A glutamate stood out at this site, projecting from a helix among tyrosines and aliphatic side chains, with the antibody's CDR-H2 loop gathered around its carboxylate. It belonged to the target, a carrier domain-containing protein from Phytohabitans rumicis, possibly represented here by just one domain. All the structures and binding outcomes below were computed, and none was measured.

Target sequence: MQMADDLRHAGWPAREDIIAILAEVGQRPPELVSERIDSLELARLVYEMEYRYDVHLDLTDERLVQMSTVGGAADVVRAARAAADG

Starting antibody Fv: VH: EVQLVESGPALVKPTQTLTLTCSFSGFSLSDSLDLHSWIRQPPGKALEWLALIYTTRSFKYITYSSSLKTRLTISKDTSKSQVVLTMTNMDPVDTATYYCARIDLLIHLTSGAFDLWGRGTLVTVSS VL: QPVLTQPPSASGTPGQRVTISCSGSSSIIGDNSISWYQQVPGTAPKLLIYGDDERASGVPDRFSGSKSATSASLAISGLQSEDEADYYCAATDISIFPNAVFGGGTKLTVL

Here is the predicted structure of the unmutated complex.
Amino acid sequence: MQMADDLRHAGWPAREDIIAILAEVGQRPPELVSERIDSLELARLVYEMEYRYDVHLDLTDERLVQMSTVGGAADVVRAARAAADG
Amino acid sequence: EVQLVESGPALVKPTQTLTLTCSFSGFSLSDSLDLHSWIRQPPGKALEWLALIYTTRSFKYITYSSSLKTRLTISKDTSKSQVVLTMTNMDPVDTATYYCARIDLLIHLTSGAFDLWGRGTLVTVSS
Amino acid sequence: QPVLTQPPSASGTPGQRVTISCSGSSSIIGDNSISWYQQVPGTAPKLLIYGDDERASGVPDRFSGSKSATSASLAISGLQSEDEADYYCAATDISIFPNAVFGGGTKLTVL
């Protein structure tokens, strides 16, 4: 499945987009989303990326550690999208 | 409704490898949000967590009890709706009822609670 | 030593309120969500309380949970004979590689 292009252009996801997803699935306001992503949140975020947003993640142990933060998760997902486009 | 059923041998000799299968059924999304786990309970004793597995199309997330991890392997076969645990080098102290259980991430994202348990299978390790 | 410590037994009479404690470090209890399981002898455990204080589906409102930084409690009000069971607290460690730990269990006797 492909999201609308205006929603997922080259800068997507930014930190704010990861925060919005975590806020939605955790049923809490975005301002309460911590920079650290716990293991259950990570499992759910990977699910959302693969199944709702159709992003294929090739997660090595190093990338999993990188995804333990909001900024790191944004970086990992953007890199995965760039690889799929190439 | 989702159900979990453990199966495997009731009797295992010391040093043998135990293989347990958790079969699950019910309506399932093709790529479930369920984390599956094995937990054991020696007779008259407390629950002991063993292993956890979560899979998607391209992601596999596995953790083991640190004290037992060299003896454990967990796998999931979605085509058979099964989760399999192997435990090597069985010893009489491993005699226990073995449970499979799950965490439903739709409901338990922040709690990590085991909301569904199988009825368990007793494994006795004896000569 | 268990990471989560429970009294090995508790008792009460019908109608009484009893509490079962679960003690541990702030890094295990304060930092994690606590769940409680009921195990009737000869049966599998059943989830009672998750997220420290949320009742699982079908659990009567006489069961309640609470938590502080180093202790969690299960309270049972209006004690009934069918409440006689073993009760376990558990914590799921929210690290990158999650695991779970169970308390030693409390055998509740209804007199």

Numbering runs sequentially along each chain and follows no antibody scheme. Binder residues are marked heavy or light, and all others belong to the target.

At the start, heavy Thr56, heavy Ser58 and the backbone of heavy Arg57 hydrogen-bonded to Glu50, while heavy Phe59 lay against Val46, Leu59 and Leu64. CDR-H1 covered Arg44 and Tyr47, CDR-H3 reached over Leu40, and CDR-L3 ran alongside Asp38 and Ser39.

Round 1 paired heavy T110N with light I96K, a change that seemed to do nothing for predicted binding. In CDR-H3, heavy Asn110 hydrogen-bonded to Arg28 and the Gly26 backbone, where threonine had lacked a steady partner. In CDR-L3, light Lys96 made a backbone hydrogen bond to Ser39 but gave up the isoleucine's packing against Val65 and Ser68. Gains and losses may have cancelled, and the starting design remained the reference, the best so far.

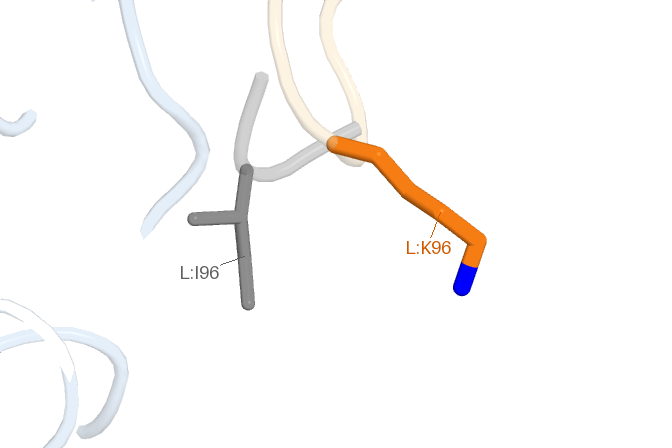
Light I96K, with the old binder overlaid on the new pose and the old side chain gray, the new orange; target residues, blue in close-ups, were too distant to draw here. The close-ups each come from a single predicted structure, whose polar contacts are dashed; the description keeps to bonds found in a majority of the models.

Round 2 combined heavy L106E with light I94Q, and this binder was predicted to hold the target far more tightly. Heavy Glu106 in CDR-H3 only grazed Arg44, as the leucine had, and light Gln94 in CDR-L3 kept the contact with Asp38. Elsewhere, heavy Thr56 settled against Tyr47. An acid near an arginine and an amide beside an aspartate plausibly suited those charged surroundings better than hydrocarbon did, but the contacts did not explain the size of the gain. Both substitutions entered the reference.

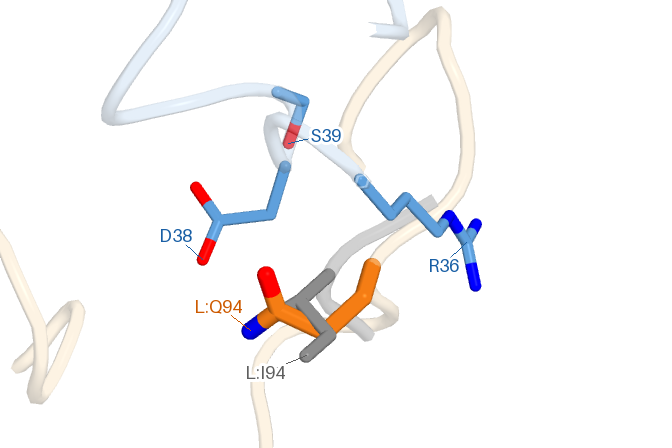
Light I94Q beside target Arg36, Asp38 and Ser39.

The heavy L35W variant of round 3 was expected to bind more weakly than the reference. This CDR-H1 leucine had only brushed Leu40, whereas tryptophan pressed against Ser39, Leu40 and Ala43. However, heavy Thr56 left Tyr47, and backbone hydrogen bonds from heavy Ser58 to Glu50 and heavy Leu105 to Arg44 disappeared. The bulky indole probably won its contacts by displacing neighbouring loops, and the leucine stayed.

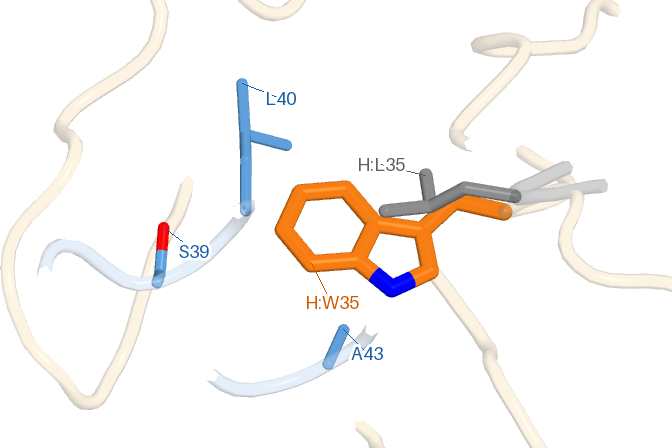
Heavy L35W with target Ser39, Leu40 and Ala43.

In round 4, according to the structural model, heavy T56I with heavy Y61H greatly decreased binding. Both lay in CDR-H2. Heavy Ile56 still met Tyr47 but lost Tyr51 and had no hydroxyl for Glu50. Heavy His61 merely skimmed Leu64, where tyrosine had rested against Ser39 and Ala43. The backbone of heavy Arg57 also let go of Glu50 and Tyr51. The loop's hold on the helix appeared to loosen, though neither substitution could be blamed alone, and both were dropped.

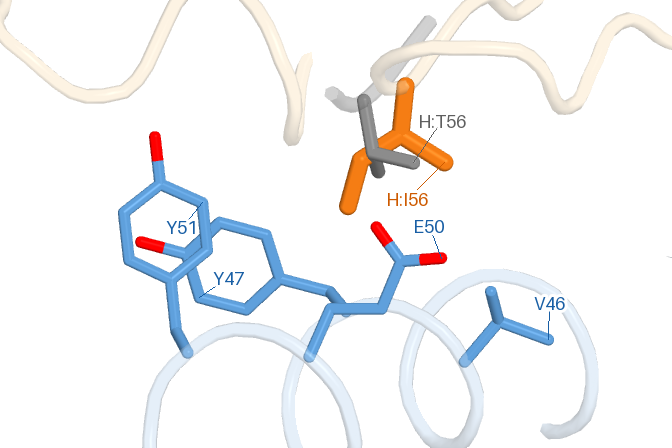
Heavy T56I with target Val46, Tyr47, Glu50 and Tyr51.

Round 5 brought heavy S32D, Y54W and F59I, which together seemed to hurt predicted binding. Heavy Asp32 in CDR-H1 preserved the serine's contacts with Tyr47 and Tyr51. In CDR-H2, heavy Trp54 stayed against Ala43 without the tyrosine's hydrogen bond to its backbone, and heavy Ile59 scarcely reached Val46 and Glu50, leaving Leu59 and Leu64 behind. Either CDR-H2 loss could have been responsible, and the reference stood.

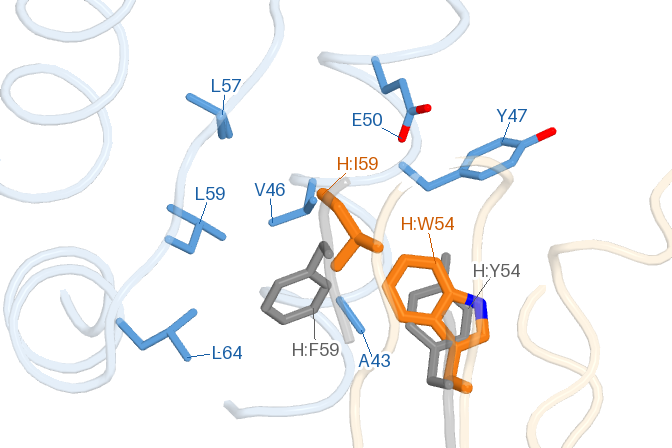
Heavy F59I and Y54W with target residues including Ala43, Val46, Leu59 and Leu64.

As for heavy L35I with heavy F59P in round 6, the prediction was looser binding. Heavy Ile35 remained at the fringe of Leu40, like the leucine, but heavy Pro59 made no lasting contact. Proline lacks the reach of a phenyl ring and constrains the backbone, so uncovering the Val46, Leu59 and Leu64 patch was the likelier cause. Neither substitution was kept.

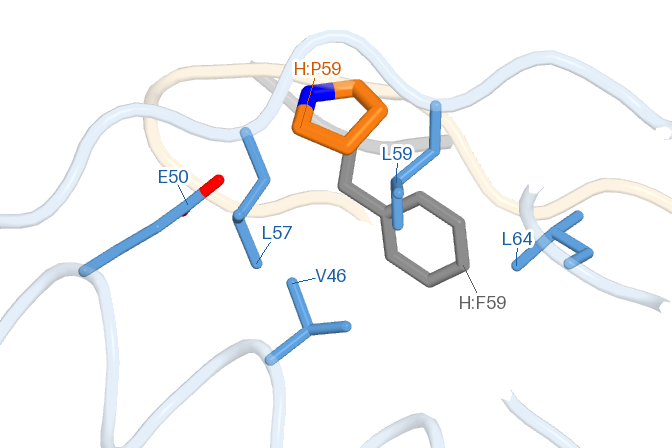
Heavy F59P with target Val46, Glu50, Leu57, Leu59 and Leu64.

The round 7 variant, carrying heavy Y54E with light D93K and I96D, was expected to show weaker binding than the reference. CDR-L3 gained salt bridges, from light Lys93 to Asp38 and light Asp96 to Arg36. Against that, the isoleucine's contact with Val65 vanished, light Ser95 lost a backbone hydrogen bond to Ser39, and heavy Glu54 disengaged from Ala43. Surface ion pairs compete with water and may have repaid too little of this, so all three substitutions were left behind.

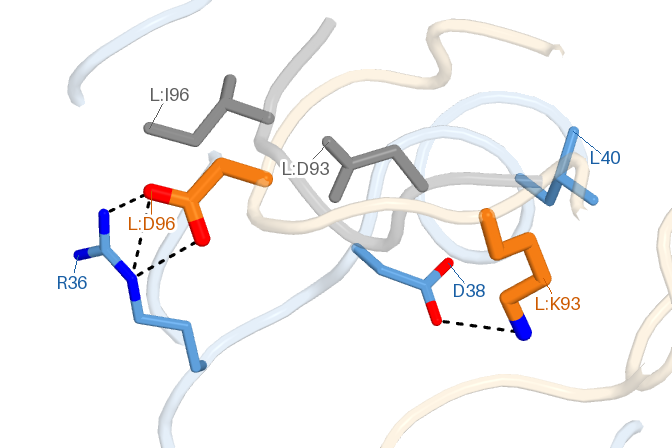
Light I96D and D93K with target Arg36, Asp38 and Leu40, the old binder overlaid on the new pose.

In round 8, the model indicated that heavy S58T left binding essentially unaffected. Threonine kept a hydrogen bond to Glu50 and leaned against His56, while the serine's backbone bond to Glu50 and its bond to the Leu57 backbone were lost. This looked like an even trade, and the reference kept serine.

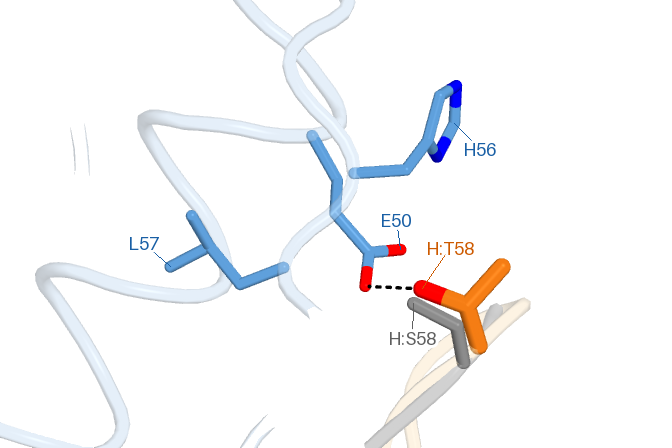
Heavy S58T among target Glu50, His56 and Leu57.

The heavy R57A and F59R changes of round 9 appeared to hurt in the model. Heavy Ala57 retained a backbone hydrogen bond to Glu50 but lost the arginine's wider engagement of Glu50 and Tyr51. Heavy Arg59 formed a salt bridge with Asp61, bonded to the Leu59 backbone and still met Leu64, yet no longer covered Val46. Heavy Tyr54 also lost its hydrogen bond to Ala43. The new polar contacts apparently fell short of compensating, and the pair was discarded.

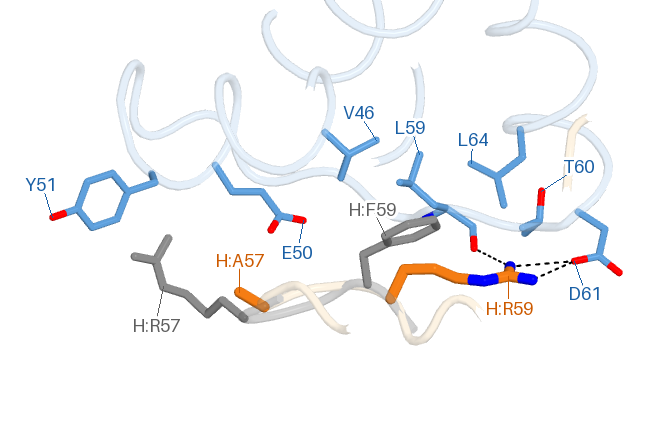
Heavy F59R and R57A with target residues including Glu50, Tyr51, Leu59 and Asp61.

With heavy Y54R alone, in round 10, the binder was predicted to hold the target far more loosely. The complex could not be placed reliably, so there were no new contacts to interpret. A flexible cation was presumably a poor replacement for a ring that both lay on Ala43 and bonded to its backbone. Tyrosine stayed.

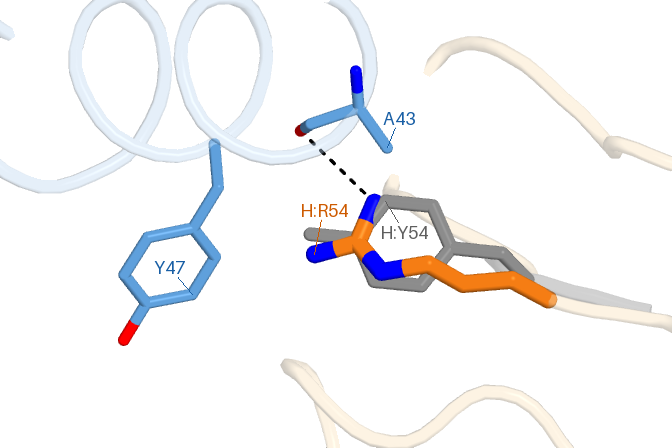
Heavy Y54R with target Ala43 and Tyr47.

Round 11's light P98F variant was expected to bind more strongly than the reference. This CDR-L3 proline had sat against Ser39, whereas phenylalanine reached Leu40, a natural partner for a nonpolar ring. Light Ile96 gained packing with Leu42, heavy Leu105 with Arg44 and heavy Ser58 with His56, although CDR-H2 shed some contacts with Ala43, Glu50 and Tyr51. Better hydrophobic burial probably outweighed those losses, and light Phe98 joined the reference.

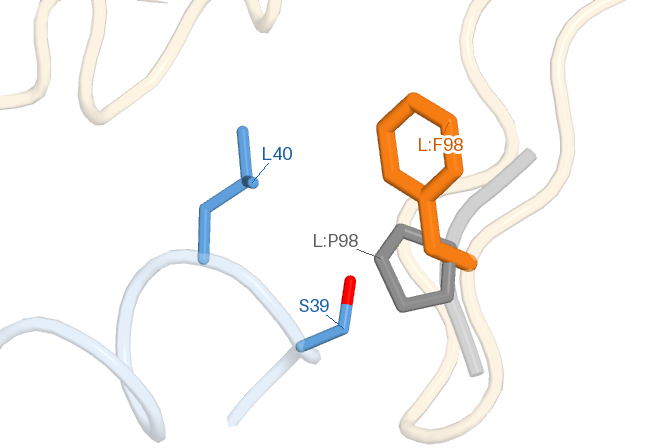
Light P98F beside target Ser39 and Leu40.

According to the model, heavy Y54Q with heavy F59K in round 12 left binding about the same. Heavy Gln54 stayed against Ala43 and restored the hydrogen bond to its backbone, while light Gln94 gained a main-chain bond with Ser39. Heavy Lys59 abandoned Val46 and Leu59 and only grazed Leu57. Losing the phenyl ring was thus tolerable here, perhaps because the new hydrogen bonds offset it. The reference did not change.

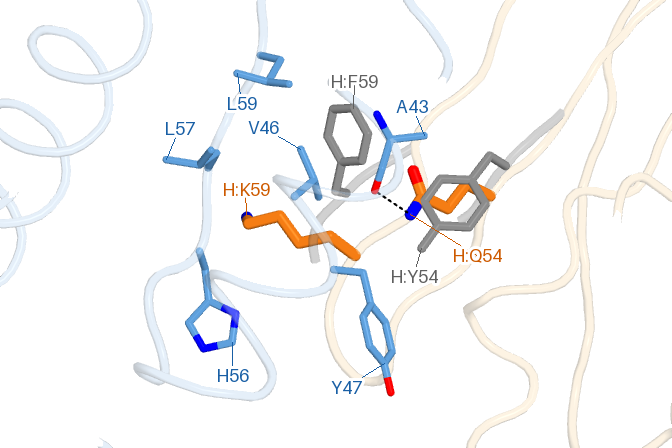
Heavy F59K and Y54Q with target residues including Ala43, Val46, Leu57 and Leu59.

In round 13, the light S33D change seemed to make no difference to predicted binding. Neither serine nor aspartate at this CDR-L1 position engaged the target steadily, and the reference kept serine.

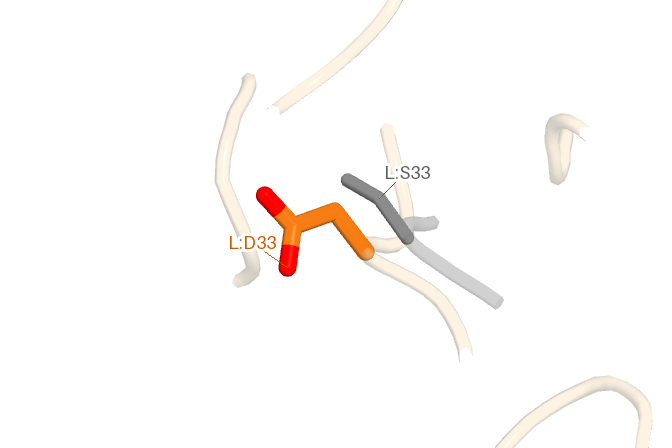
Light S33D, with no target residue near enough to draw.

For heavy T56S with heavy F59V, in round 14, the computed result was looser binding. Heavy Ser56 still bonded to Glu50, and heavy Val59 still met Val46 and Leu59, so the contacts offered no clear explanation. Both side chains were smaller and may simply have buried less surface. Neither was retained.

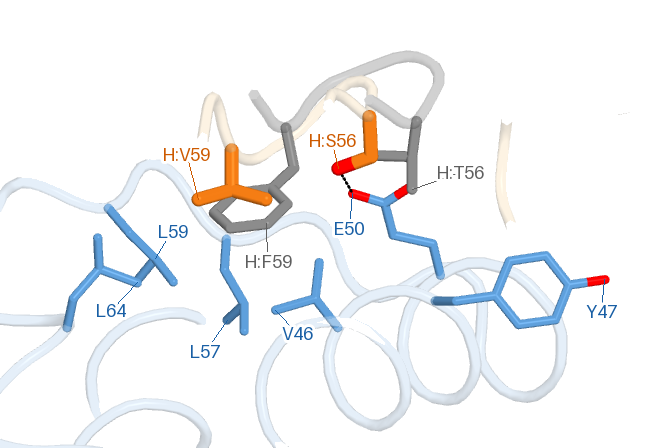
Heavy F59V and T56S with target residues including Val46, Glu50 and Leu59.

The round 15 variant, heavy L35H with light F97L, was expected to show much weaker binding. Heavy His35 brought a polar ring against Leu40, and light Leu97 lost the phenylalanine's contact with Val65. Heavy Ser58 parted from His56 and heavy Tyr61 from Leu64, despite gains around Tyr47, Glu50 and Tyr51. Poorer coverage of Leu64 and Val65, or the polar group at Leu40, could have accounted for the fall, and the pair was rejected.

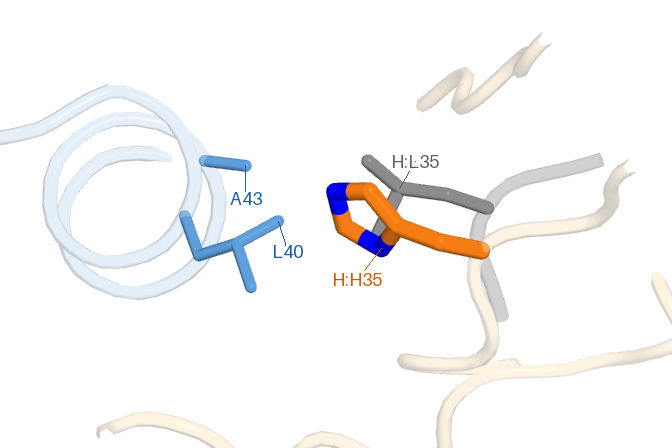
Heavy L35H with target Leu40 and Ala43.

Round 16 combined heavy T56I and S58T with light Q94S, which in the model left binding about level. Heavy Ile56 exchanged the Glu50 hydrogen bond for packing across Val46, Tyr47, Glu50 and Tyr51, and heavy Thr58 lost hold of His56. Where glutamine had simply rested against Asp38, light Ser94 hydrogen-bonded to Asp38 and Ser39 and touched Leu40. Heavy T56I had also featured in round 4, so its effect could not be judged apart from its companions and background. The reference was unchanged.

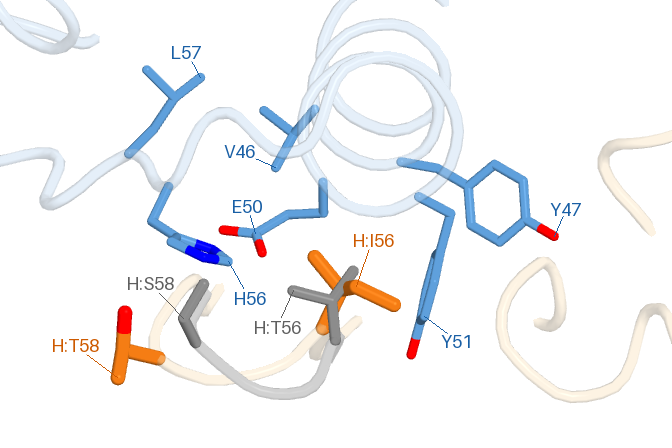
Heavy T56I and S58T with target residues including Tyr47, Glu50, Tyr51 and His56.

Heavy S32A, L33E and T56N, in round 17, seemed to hurt predicted binding severely. No dependable arrangement of the complex emerged. In the reference, heavy Ser32 had lain against Tyr47, heavy Leu33 against Arg44 and Tyr47, and heavy Thr56 had bonded to Glu50. Disturbing all these along one helix may have been too much, even with an acid offered near Arg44. None was carried forward.

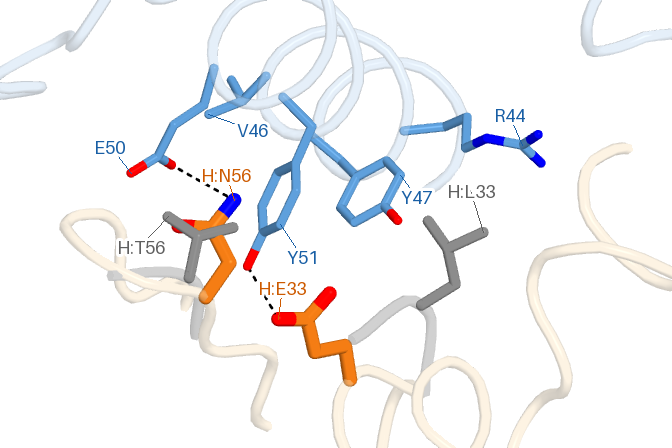
Heavy T56N and L33E with target residues including Arg44, Tyr47 and Glu50.

In round 18, according to the structural model, heavy H108Y and S111H with light S33D increased binding. In CDR-H3, heavy Tyr108 lost the histidine's glancing contact with Leu40 and heavy His111 acquired one, while light Asp33 remained unengaged. Farther off, heavy Tyr54 regained its bond to Ala43, and heavy Thr56 and heavy Arg57 engaged Tyr51, as heavy Leu109 left Val25, Leu40 and Glu41. The benefit therefore looked indirect. Light S33D had been neutral alone, which pointed toward the heavy pair without separating them. All three entered the reference.

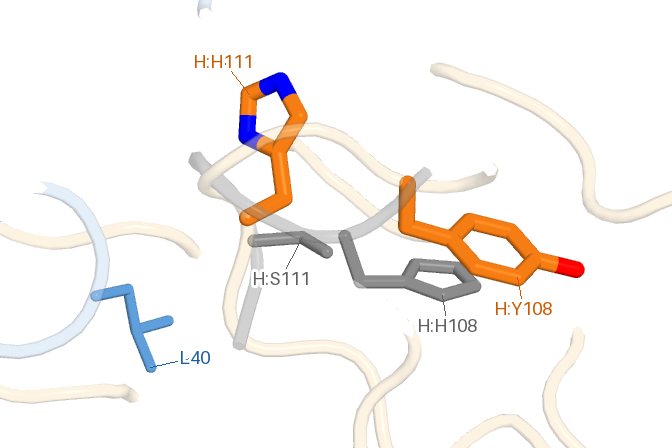
Heavy H108Y and S111H with target Leu40.

That design was the best overall and was predicted to bind far better than the start. It carried heavy L106E, H108Y and S111H with light S33D, I94Q and P98F.

Final sequence: VH: EVQLVESGPALVKPTQTLTLTCSFSGFSLSDSLDLHSWIRQPPGKALEWLALIYTTRSFKYITYSSSLKTRLTISKDTSKSQVVLTMTNMDPVDTATYYCARIDLEIYLTHGAFDLWGRGTLVTVSS VL: QPVLTQPPSASGTPGQRVTISCSGSSSIIGDNDISWYQQVPGTAPKLLIYGDDERASGVPDRFSGSKSATSASLAISGLQSEDEADYYCAATDQSIFFNAVFGGGTKLTVL

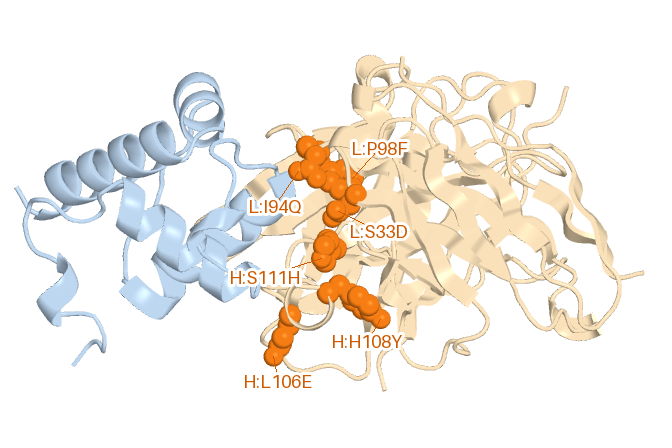
The whole final complex, with the target pale blue, the binder pale orange and side chains that differ from the start as orange spheres.

The predictions favored a binder that surrounded Glu50 with hydrogen bonds and covered the nonpolar surface nearby. In CDR-H2, that meant small hydroxyl side chains at heavy 56 and 58, arginine at heavy 57 lying along Tyr51, and tyrosine at heavy 61 near Ser39 and Leu64. Heavy 54 was best served by a neutral residue able both to cover Ala43 and to bond to its backbone, as tyrosine and glutamine did. No variant replacing heavy Phe59 over Val46 and Leu59 came out ahead, although each carried other substitutions. Heavy Leu33 and heavy Leu105 supplied aliphatic contact around Arg44.

In CDR-L3, the model preferred hydrophobic residues at light 96 to 98, most clearly phenylalanine at light 98 against Leu40, with the backbone of light Ser95 bonded to Ser39. Glutamine at light 94 and glutamate at heavy 106 were favored as a pair, near Asp38 and Arg44 respectively. The predictions argued against bulky rings at heavy 35, charge at heavy 54, and giving up established packing and backbone hydrogen bonds for new salt bridges.